Engineer: How does a nanobody grip a surface where greasy, flexible methionines on a helical stretch lie beside a partly polar loop? That is the problem posed by this site on the quinol monooxygenase YgiN from Streptosporangiales.

The target sequence is: MSAGESGPPSRVCRALVWQAGPVIAIIRYSVPEERAAAFLEDAEGILDLFAAQPGYVRGRVARAVDEPGLWALVSEWEGAGFYRRALSAARMAMYPLMTLMINEPTAFEEVYPADG

The starting nanobody is: EVQLQASGGGLVQAGGSLRLSCAASGRTSNINTMAWFRQAPGKEREFVTAIWVAFGFTSYTDSVKGRFTISRDNAKNTVYLEMNSLKPEDTAVYYCATRVGRRYVPDLIPETFDYWGQGTQVTVSS

Computed backbone of the complex, before any changes:
């Protein structure tokens, strides 16, 4: 069960019934300045592949405000399974960037706002 | 400190199948890659397959593609190697290995792996 079944539910209603909901994926990269332009091009390509996958909602590439070498590839999905399948589909595009990626969890279930 | 225990080896006829397991224990939270290597008598230890913990991406040496499958159970910190269509050339001691750290390393050679299991023997008879 992936989404709420009524109109916009109250926070109390969402807190009492856990349902599979949207996932926010945040993949952080430590990118040397000399690789920034190539990284951005590669990240855009990954988002293009993600956008073609079922369950994709939106995506962004961002830089840390106070740490220029720290980048984030952010995407939103209707559920964790969609994200995992999108990763598989984009594997060849993502593999070259693995050496820049920070080893940490990337998928987060959205628990606020409590909306399906 | 990560400790690795490989198991599941044995004797099998050519064309047969085996499933190897490698359980990781200890300080496992910083593992970034889990891999299988093998060493046949009189030969150097060689890469077989790896799984990158992030996203579950896999890599295979050419001679095993389509026959071997690596997978991982995150909850148990265990990696598996499903070996199908086994050939006598697959006979070797199979070692599981891990590497740890915040950053990933592209090279899949023994020198880049931090922790090693004791190995499990796979013998494929003709």
């Amino acid at each position: 069960m992936s989404a709420g079944e009524s109109g916009p539910p109250s926070r109390v209603c969402r807190a009492l019934v856990w349902q599979a909901g949207p996932v926010i994926a945040i993949i952080r990269y430590s990118v040397p300045e000399e690789r920034a332009a190539a990284f951005l091009e590669d990240a855009e390509g990954i988002l293009d592949l993600f956008a073609a996958q079922p369950g994709y909602v939106r995506g962004r590439v961002a830089r840390a405000v106070d740490e220029p070498g720290l980048w984030a590839l952010v995407s939103e999905w209707e559920g964790a399974g969609f994200y995992r399948r999108a990763l598989s589909a984009a594997r060849m595009a993502m593999y070259p960037l693995m050496t820049l990626m920070i080893n940490e969890p990337t998928a987060f279930e959205e628990v606020y706002p409590a909306d399906g | 400190e990560v400790q690795l225990q490989a198991s599941g080896g044995g004797l099998v006829q050519a064309g047969g199948s085996l499933r190897l397991s490698c359980a990781a224990s200890g300080r496992t939270s910083n593992i970034n890659t889990m891999a299988w290597f093998r060493q046949a008598p009189g030969k150097e230890r060689e890469f077989v397959t790896a799984i990158w913990v992030a996203f579950g991406f896999t890599s295979y040496t050419d001679s095993v593609k389509g026959r071997f499958t690596i997978s991982r159970d995150n909850a148990k910190n265990t990696v598996y190697l499903e070996m199908n269509s086994l050939k006598p050339e697959d006979t070797a001691v199979y070692y599981c290995a891990t590497r740890v750290g915040r950053r990933y390393v592209p090279d899949l050679i023994p020198e880049t792996f931090d922790y090693w299991g004791q190995g499990t023997q796979v013998t494929v008879s003709s």

Analyst: The structures and binding effects here are all computed, not measured, and may be mistaken. Numbering runs sequentially along each chain, without an antibody scheme. The binder's CDR2 lies against the helical patch around target L87, M94 and M98, while CDR3 meets the loop around target N103. Each design adds swaps to the template, meaning the best design so far.

Engineer: Take N32S/F57G. Binder N32 in CDR1 grazes target N103, and F57 in CDR2 rests against target L87, R91, M94 and M98. What happens?

Analyst: Predicted binding is greatly reduced, and no reliable pose emerges. Glycine probably leaves the helical patch uncovered, though the two swaps cannot be separated. The starting design remains the template.

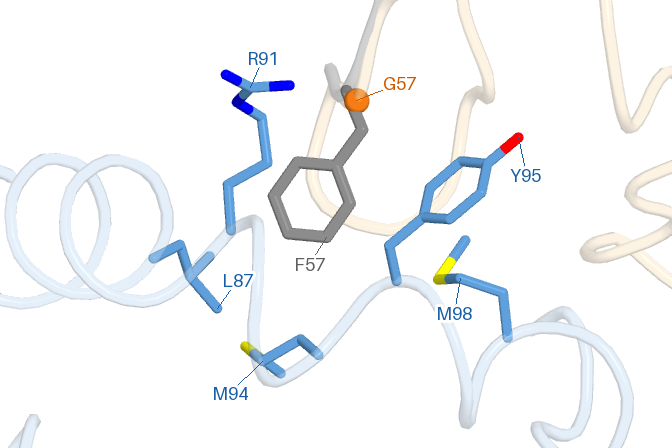
F57G laid onto the template's pose near target L87, R91, M94 and M98, with the old side chain gray, the new residue orange and the target's residues blue. These views use one predicted model apiece and draw its polar contacts as dashes; the text goes by what most predictions agree on, which may be fewer bonds.

Engineer: What about F55Y/R102M? F55 in CDR2 contacts target I27, L87, M94, M98, M101 and T106. R102 in CDR3 touches target I102, pairs backbones with target N103 and sits near the like-charged target R28.

Analyst: Computed binding goes down, with no trustworthy placement. Removing a charge repulsion sounds useful, but any benefit may be outweighed by pushing a tyrosine hydroxyl into largely nonpolar surroundings.

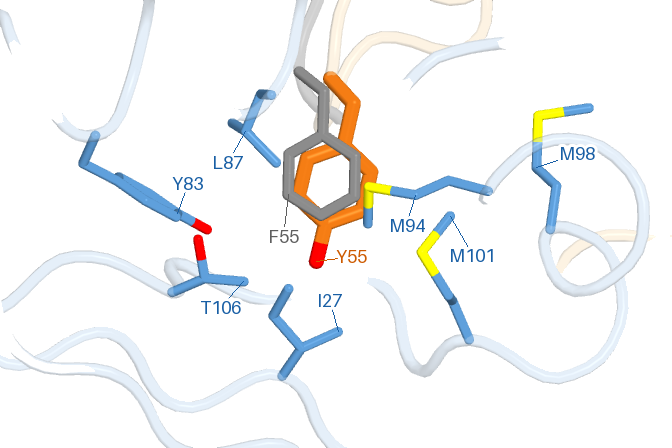
F55Y among target I27, L87, M94, M98, M101 and T106.

Engineer: F57S/R103Q changes the ring on the helical patch and a CDR3 arginine that hydrogen-bonds to the backbone of target T99. How does it fare?

Analyst: It is expected to hurt badly, and its contacts are uncertain. Small, polar serine seems a poor substitute for a broad hydrophobic face, although the glutamine may contribute.

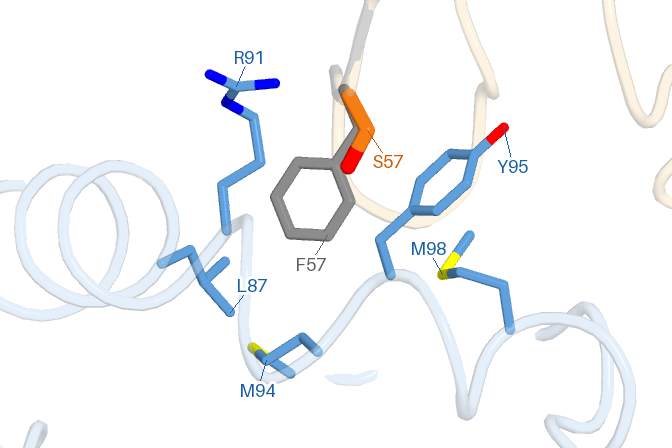
F57S laid onto the template's pose, beside target L87, R91, M94 and M98.

Engineer: And F57L/G101P? Position 57 stays hydrophobic, while binder G101 in CDR3 starts with a backbone hydrogen bond to target N103.

Analyst: The pair is predicted to impair binding severely, leaving no dependable pose. Leucine lacks the flat ring, and proline has no backbone NH and restricts the loop's shape. Either could be responsible.

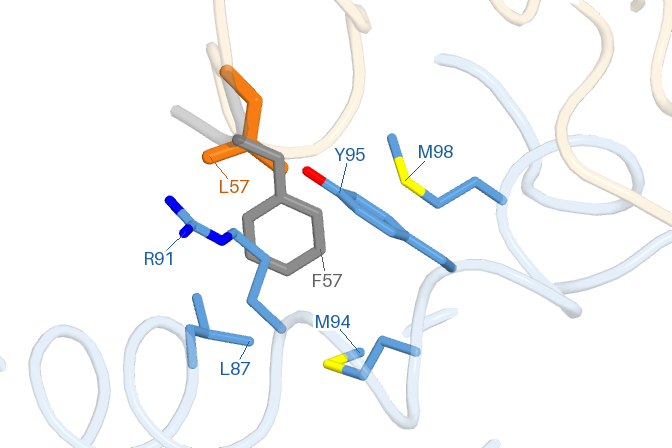
F57L with target L87, R91, M94 and M98.

Engineer: In N32D/Y104S, binder N32 only brushes target N103, whereas Y104 in CDR3 hydrogen-bonds to it and lies against target M98, M101 and N103. What is the result?

Analyst: Predicted binding is reduced, and the binder cannot be placed with confidence. The tyrosine bridges the helical patch and the loop, a span that serine probably cannot cover. The new negative charge might also matter.

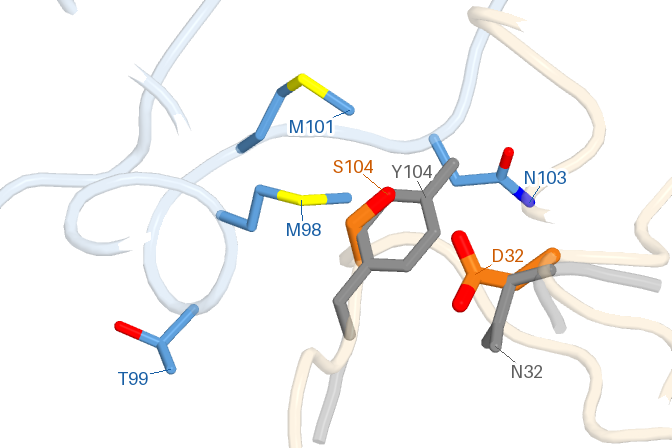
Y104S and N32D near target M98, T99, M101 and N103.

Engineer: How about W52F/R103I? W52 in CDR2 leans on target Y95 and M98, and binder R103 has that bond to the target T99 backbone.

Analyst: Predicted binding is essentially unchanged, so the template stays. F52 keeps both contacts, while I103 merely skims target T99, L100 and M101. Binder F57 gains target Y95, and binder F55 loses target M98. A smaller ring appears adequate at 52, and the arginine's bond looks dispensable.

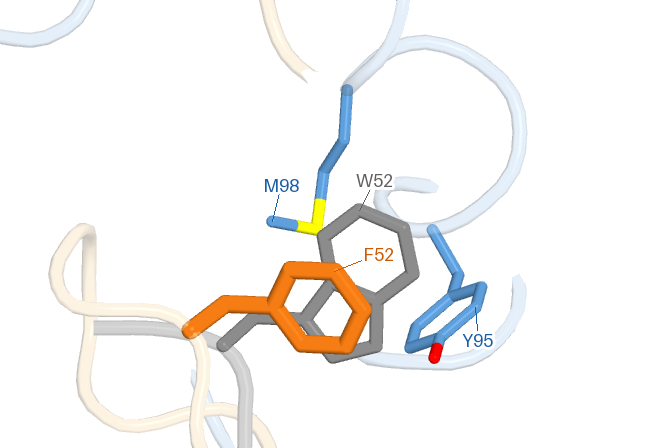
W52F beside target Y95 and M98.

Engineer: N30Y/P106S alters a CDR1 residue that lightly touches target N103 and a CDR3 proline resting on target T99. Does it matter?

Analyst: Computed binding stays about level, and neither swap is kept. Y30 makes a backbone hydrogen bond to target N103, S106 scarcely reaches target T99, and binder F57 picks up target Y95. Small gains and losses may cancel.

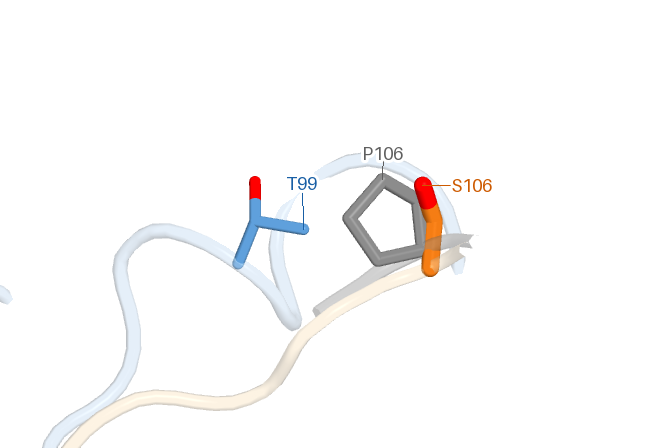
P106S next to target T99.

Engineer: What of F55N/R102Y? Binder F55 sits among target I27, L87 and the methionines, and binder R102 lies along target I102 and N103.

Analyst: Computed binding goes down sharply, without a credible pose. An amide at 55 would be costly to strip of water and would offer little hydrophobic surface. Position 102 changes too, so that remains an inference.

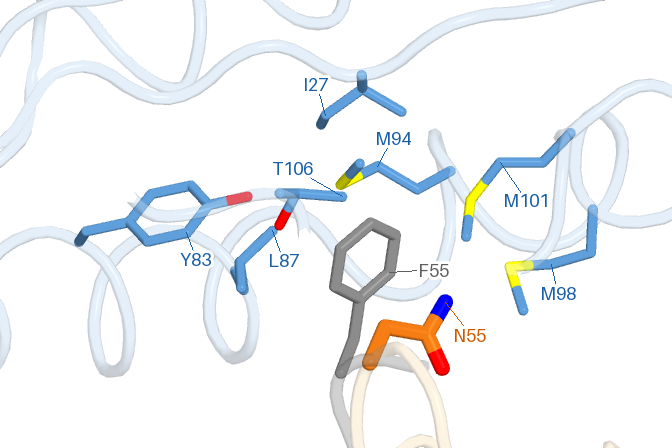
F55N laid onto the template's pose, among target I27, L87, M94, M98 and M101.

Engineer: Consider N30R/F57M, replacing the light contact with target N103 and the ring over target L87, R91, M94 and M98.

Analyst: This design is expected to hurt a great deal, and no clear arrangement is found. Methionine is greasy but flexible, so it may not reproduce a rigid ring's fit. The arginine's share is unknown.

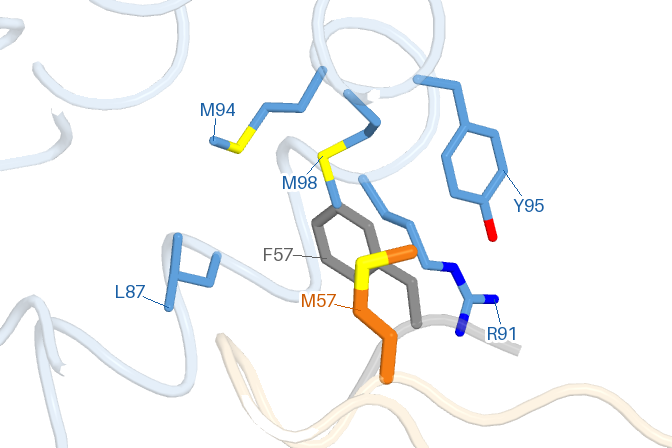
F57M facing target L87, R91, M94 and M98.

Engineer: R103N/Y104Q puts two amides in CDR3. The old arginine bonds to target T99, and the tyrosine meets target M98, M101 and N103. What follows?

Analyst: The swaps are predicted to impair binding, and the new contacts cannot be read reliably. Since the arginine seems replaceable, losing the tyrosine is the likelier cause. Glutamine can hydrogen-bond but has no ring to lay against methionines.

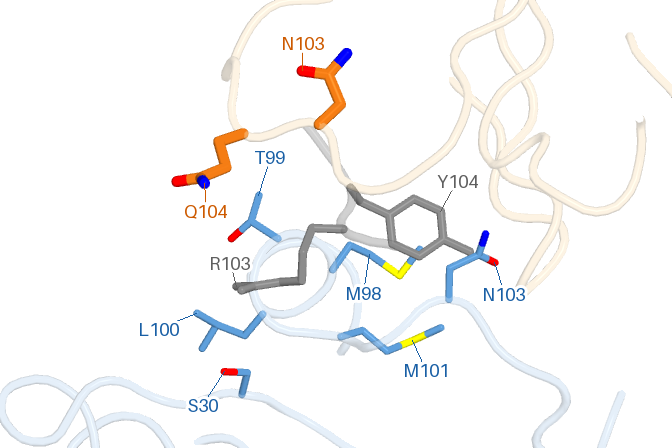
Y104Q and R103N laid onto the template's pose, near target M98, T99, M101 and N103.

Engineer: In R103Y/P106L, both old residues engage target T99, the arginine by hydrogen bond and the proline by packing. How does that turn out?

Analyst: Predicted binding is greatly improved, and this becomes the template. Y103 settles against target S30, and L106 covers target Y95 as well as T99. Binder F57 gains target Y95, while binder F55 gives up target M98. The new side chains plausibly bury more surface, but neither can take the credit alone.

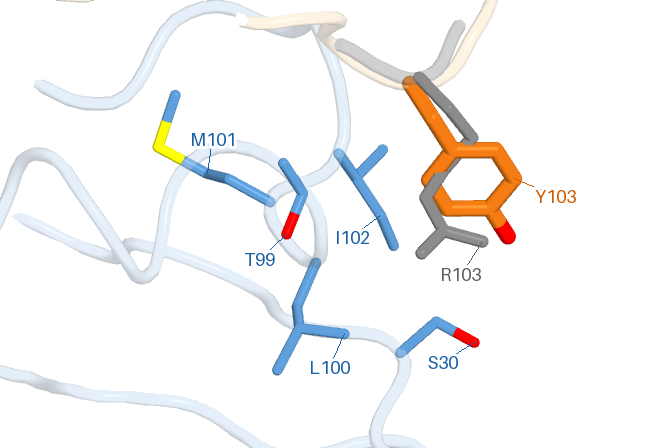
R103Y with target S30, T99, L100, M101 and I102.

Engineer: On that template, what does I31V/F57I do? I31 in CDR1 has a backbone hydrogen bond to target N103, and binder F57 now contacts target R91, M94, Y95 and M98.

Analyst: Computed binding goes down steeply. V31 only grazes target N103, and I57 retains just target Y95 and M98. Binder W52 loses target Y95, binder F55 loses target T106, and binder T58 loses its backbone bond to target R91. The shorter, branched isoleucine may unsettle CDR2 while CDR1 also loosens.

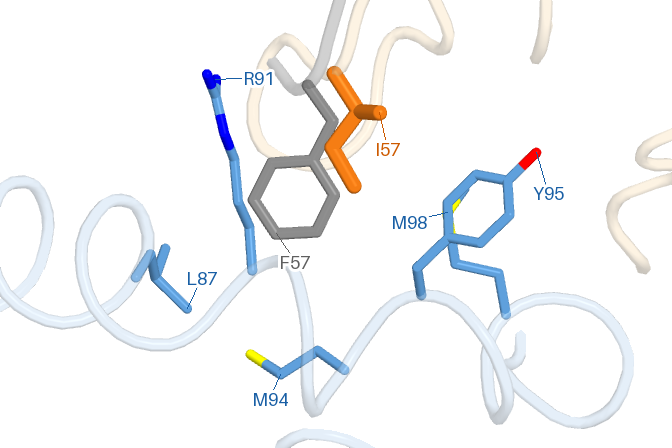
F57I alongside target R91, M94, Y95 and M98.

Engineer: And F57M/G101F? It changes the same ring on the helical patch, plus the glycine whose backbone bonds to target N103.

Analyst: Predicted binding is much reduced, with no convincing pose. That fits a need for a ring at 57, but a bulky side chain at binder position 101 could also crowd the loop.

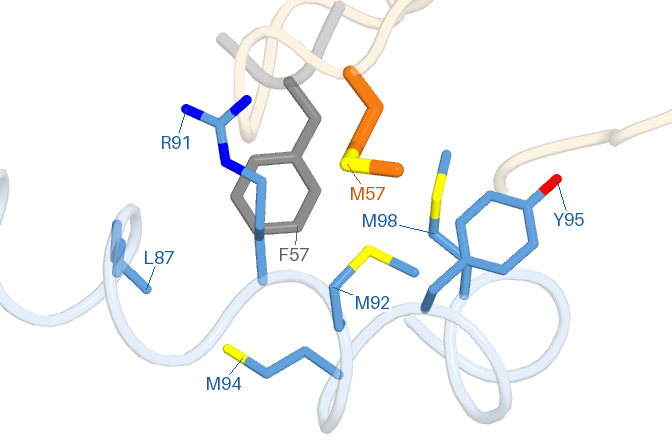
F57M near target R91, M92, M94, Y95 and M98.

Engineer: F57W/L106W introduces two tryptophans. Binder F57 covers target R91, M94, Y95 and M98, and binder L106 touches target Y95 and T99. What is predicted?

Analyst: It is expected to hurt, so the template holds. W57 keeps the same partners and W106 adds target M98, while binder W52 loses target Y95. The contacts do not clearly explain the drop, though neighboring tryptophans may compete for room.

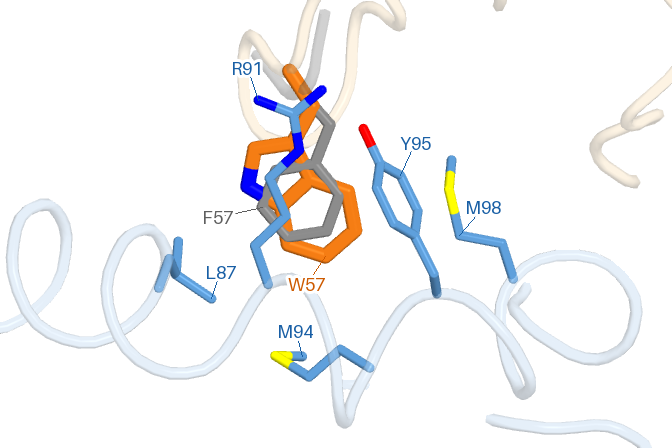
F57W against target R91, M94, Y95 and M98.

Engineer: What about F55L/F57Y? Binder F55 currently touches target I27, L87, M94, M101 and T106, with binder F57 on target R91, M94, Y95 and M98.

Analyst: Computed binding goes up, and both swaps join the template. L55 contacts only target L87 and M101. Y57 lies against target L87, R91, M94 and M98 and hydrogen-bonds to the L87 backbone. Tyrosine preserves the ring while adding a polar anchor, and the smaller leucine may make room for it, though their effects are not separated.

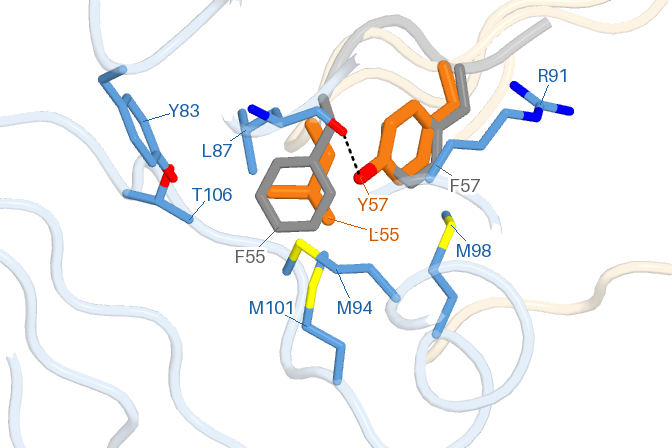
F57Y and F55L with target L87, R91, M94, M98 and M101.

Engineer: Which design is best overall?

Analyst: The one carrying F55L/F57Y/R103Y/P106L, whose predicted binding is greatly improved over the start, with a confidently modelled interface.

Its sequence is: EVQLQASGGGLVQAGGSLRLSCAASGRTSNINTMAWFRQAPGKEREFVTAIWVALGYTSYTDSVKGRFTISRDNAKNTVYLEMNSLKPEDTAVYYCATRVGRYYVLDLIPETFDYWGQGTQVTVSS

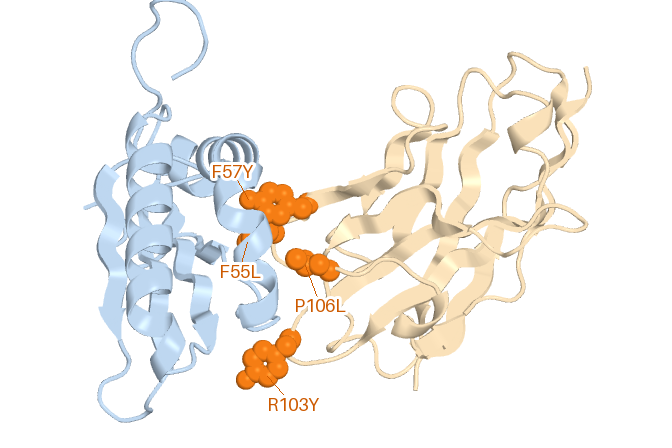
The whole final complex, with the target pale blue, the binder pale orange and the side chains that differ from the start as orange spheres.

Engineer: So what does this target want from a binder?

Analyst: On the helical patch, the predictions favor phenylalanine or tyrosine at binder position 57, a nonpolar leucine or phenylalanine at 55, and an aromatic ring at 52. In CDR3 they favor keeping Y104 across target M98, M101 and N103, and pairing Y103 with L106 to reach target S30, Y95 and T99. Target N103 is the polar hub, held by backbone hydrogen bonds from binder N30, I31, G101 and R102.

Because the swaps come in pairs, the cautions are inferences. The predictions disfavor removing the ring at binder position 57 or 104, combining a polar group at 55 with a replacement for R102, putting proline or bulk at 101, and placing tryptophans at both 57 and 106.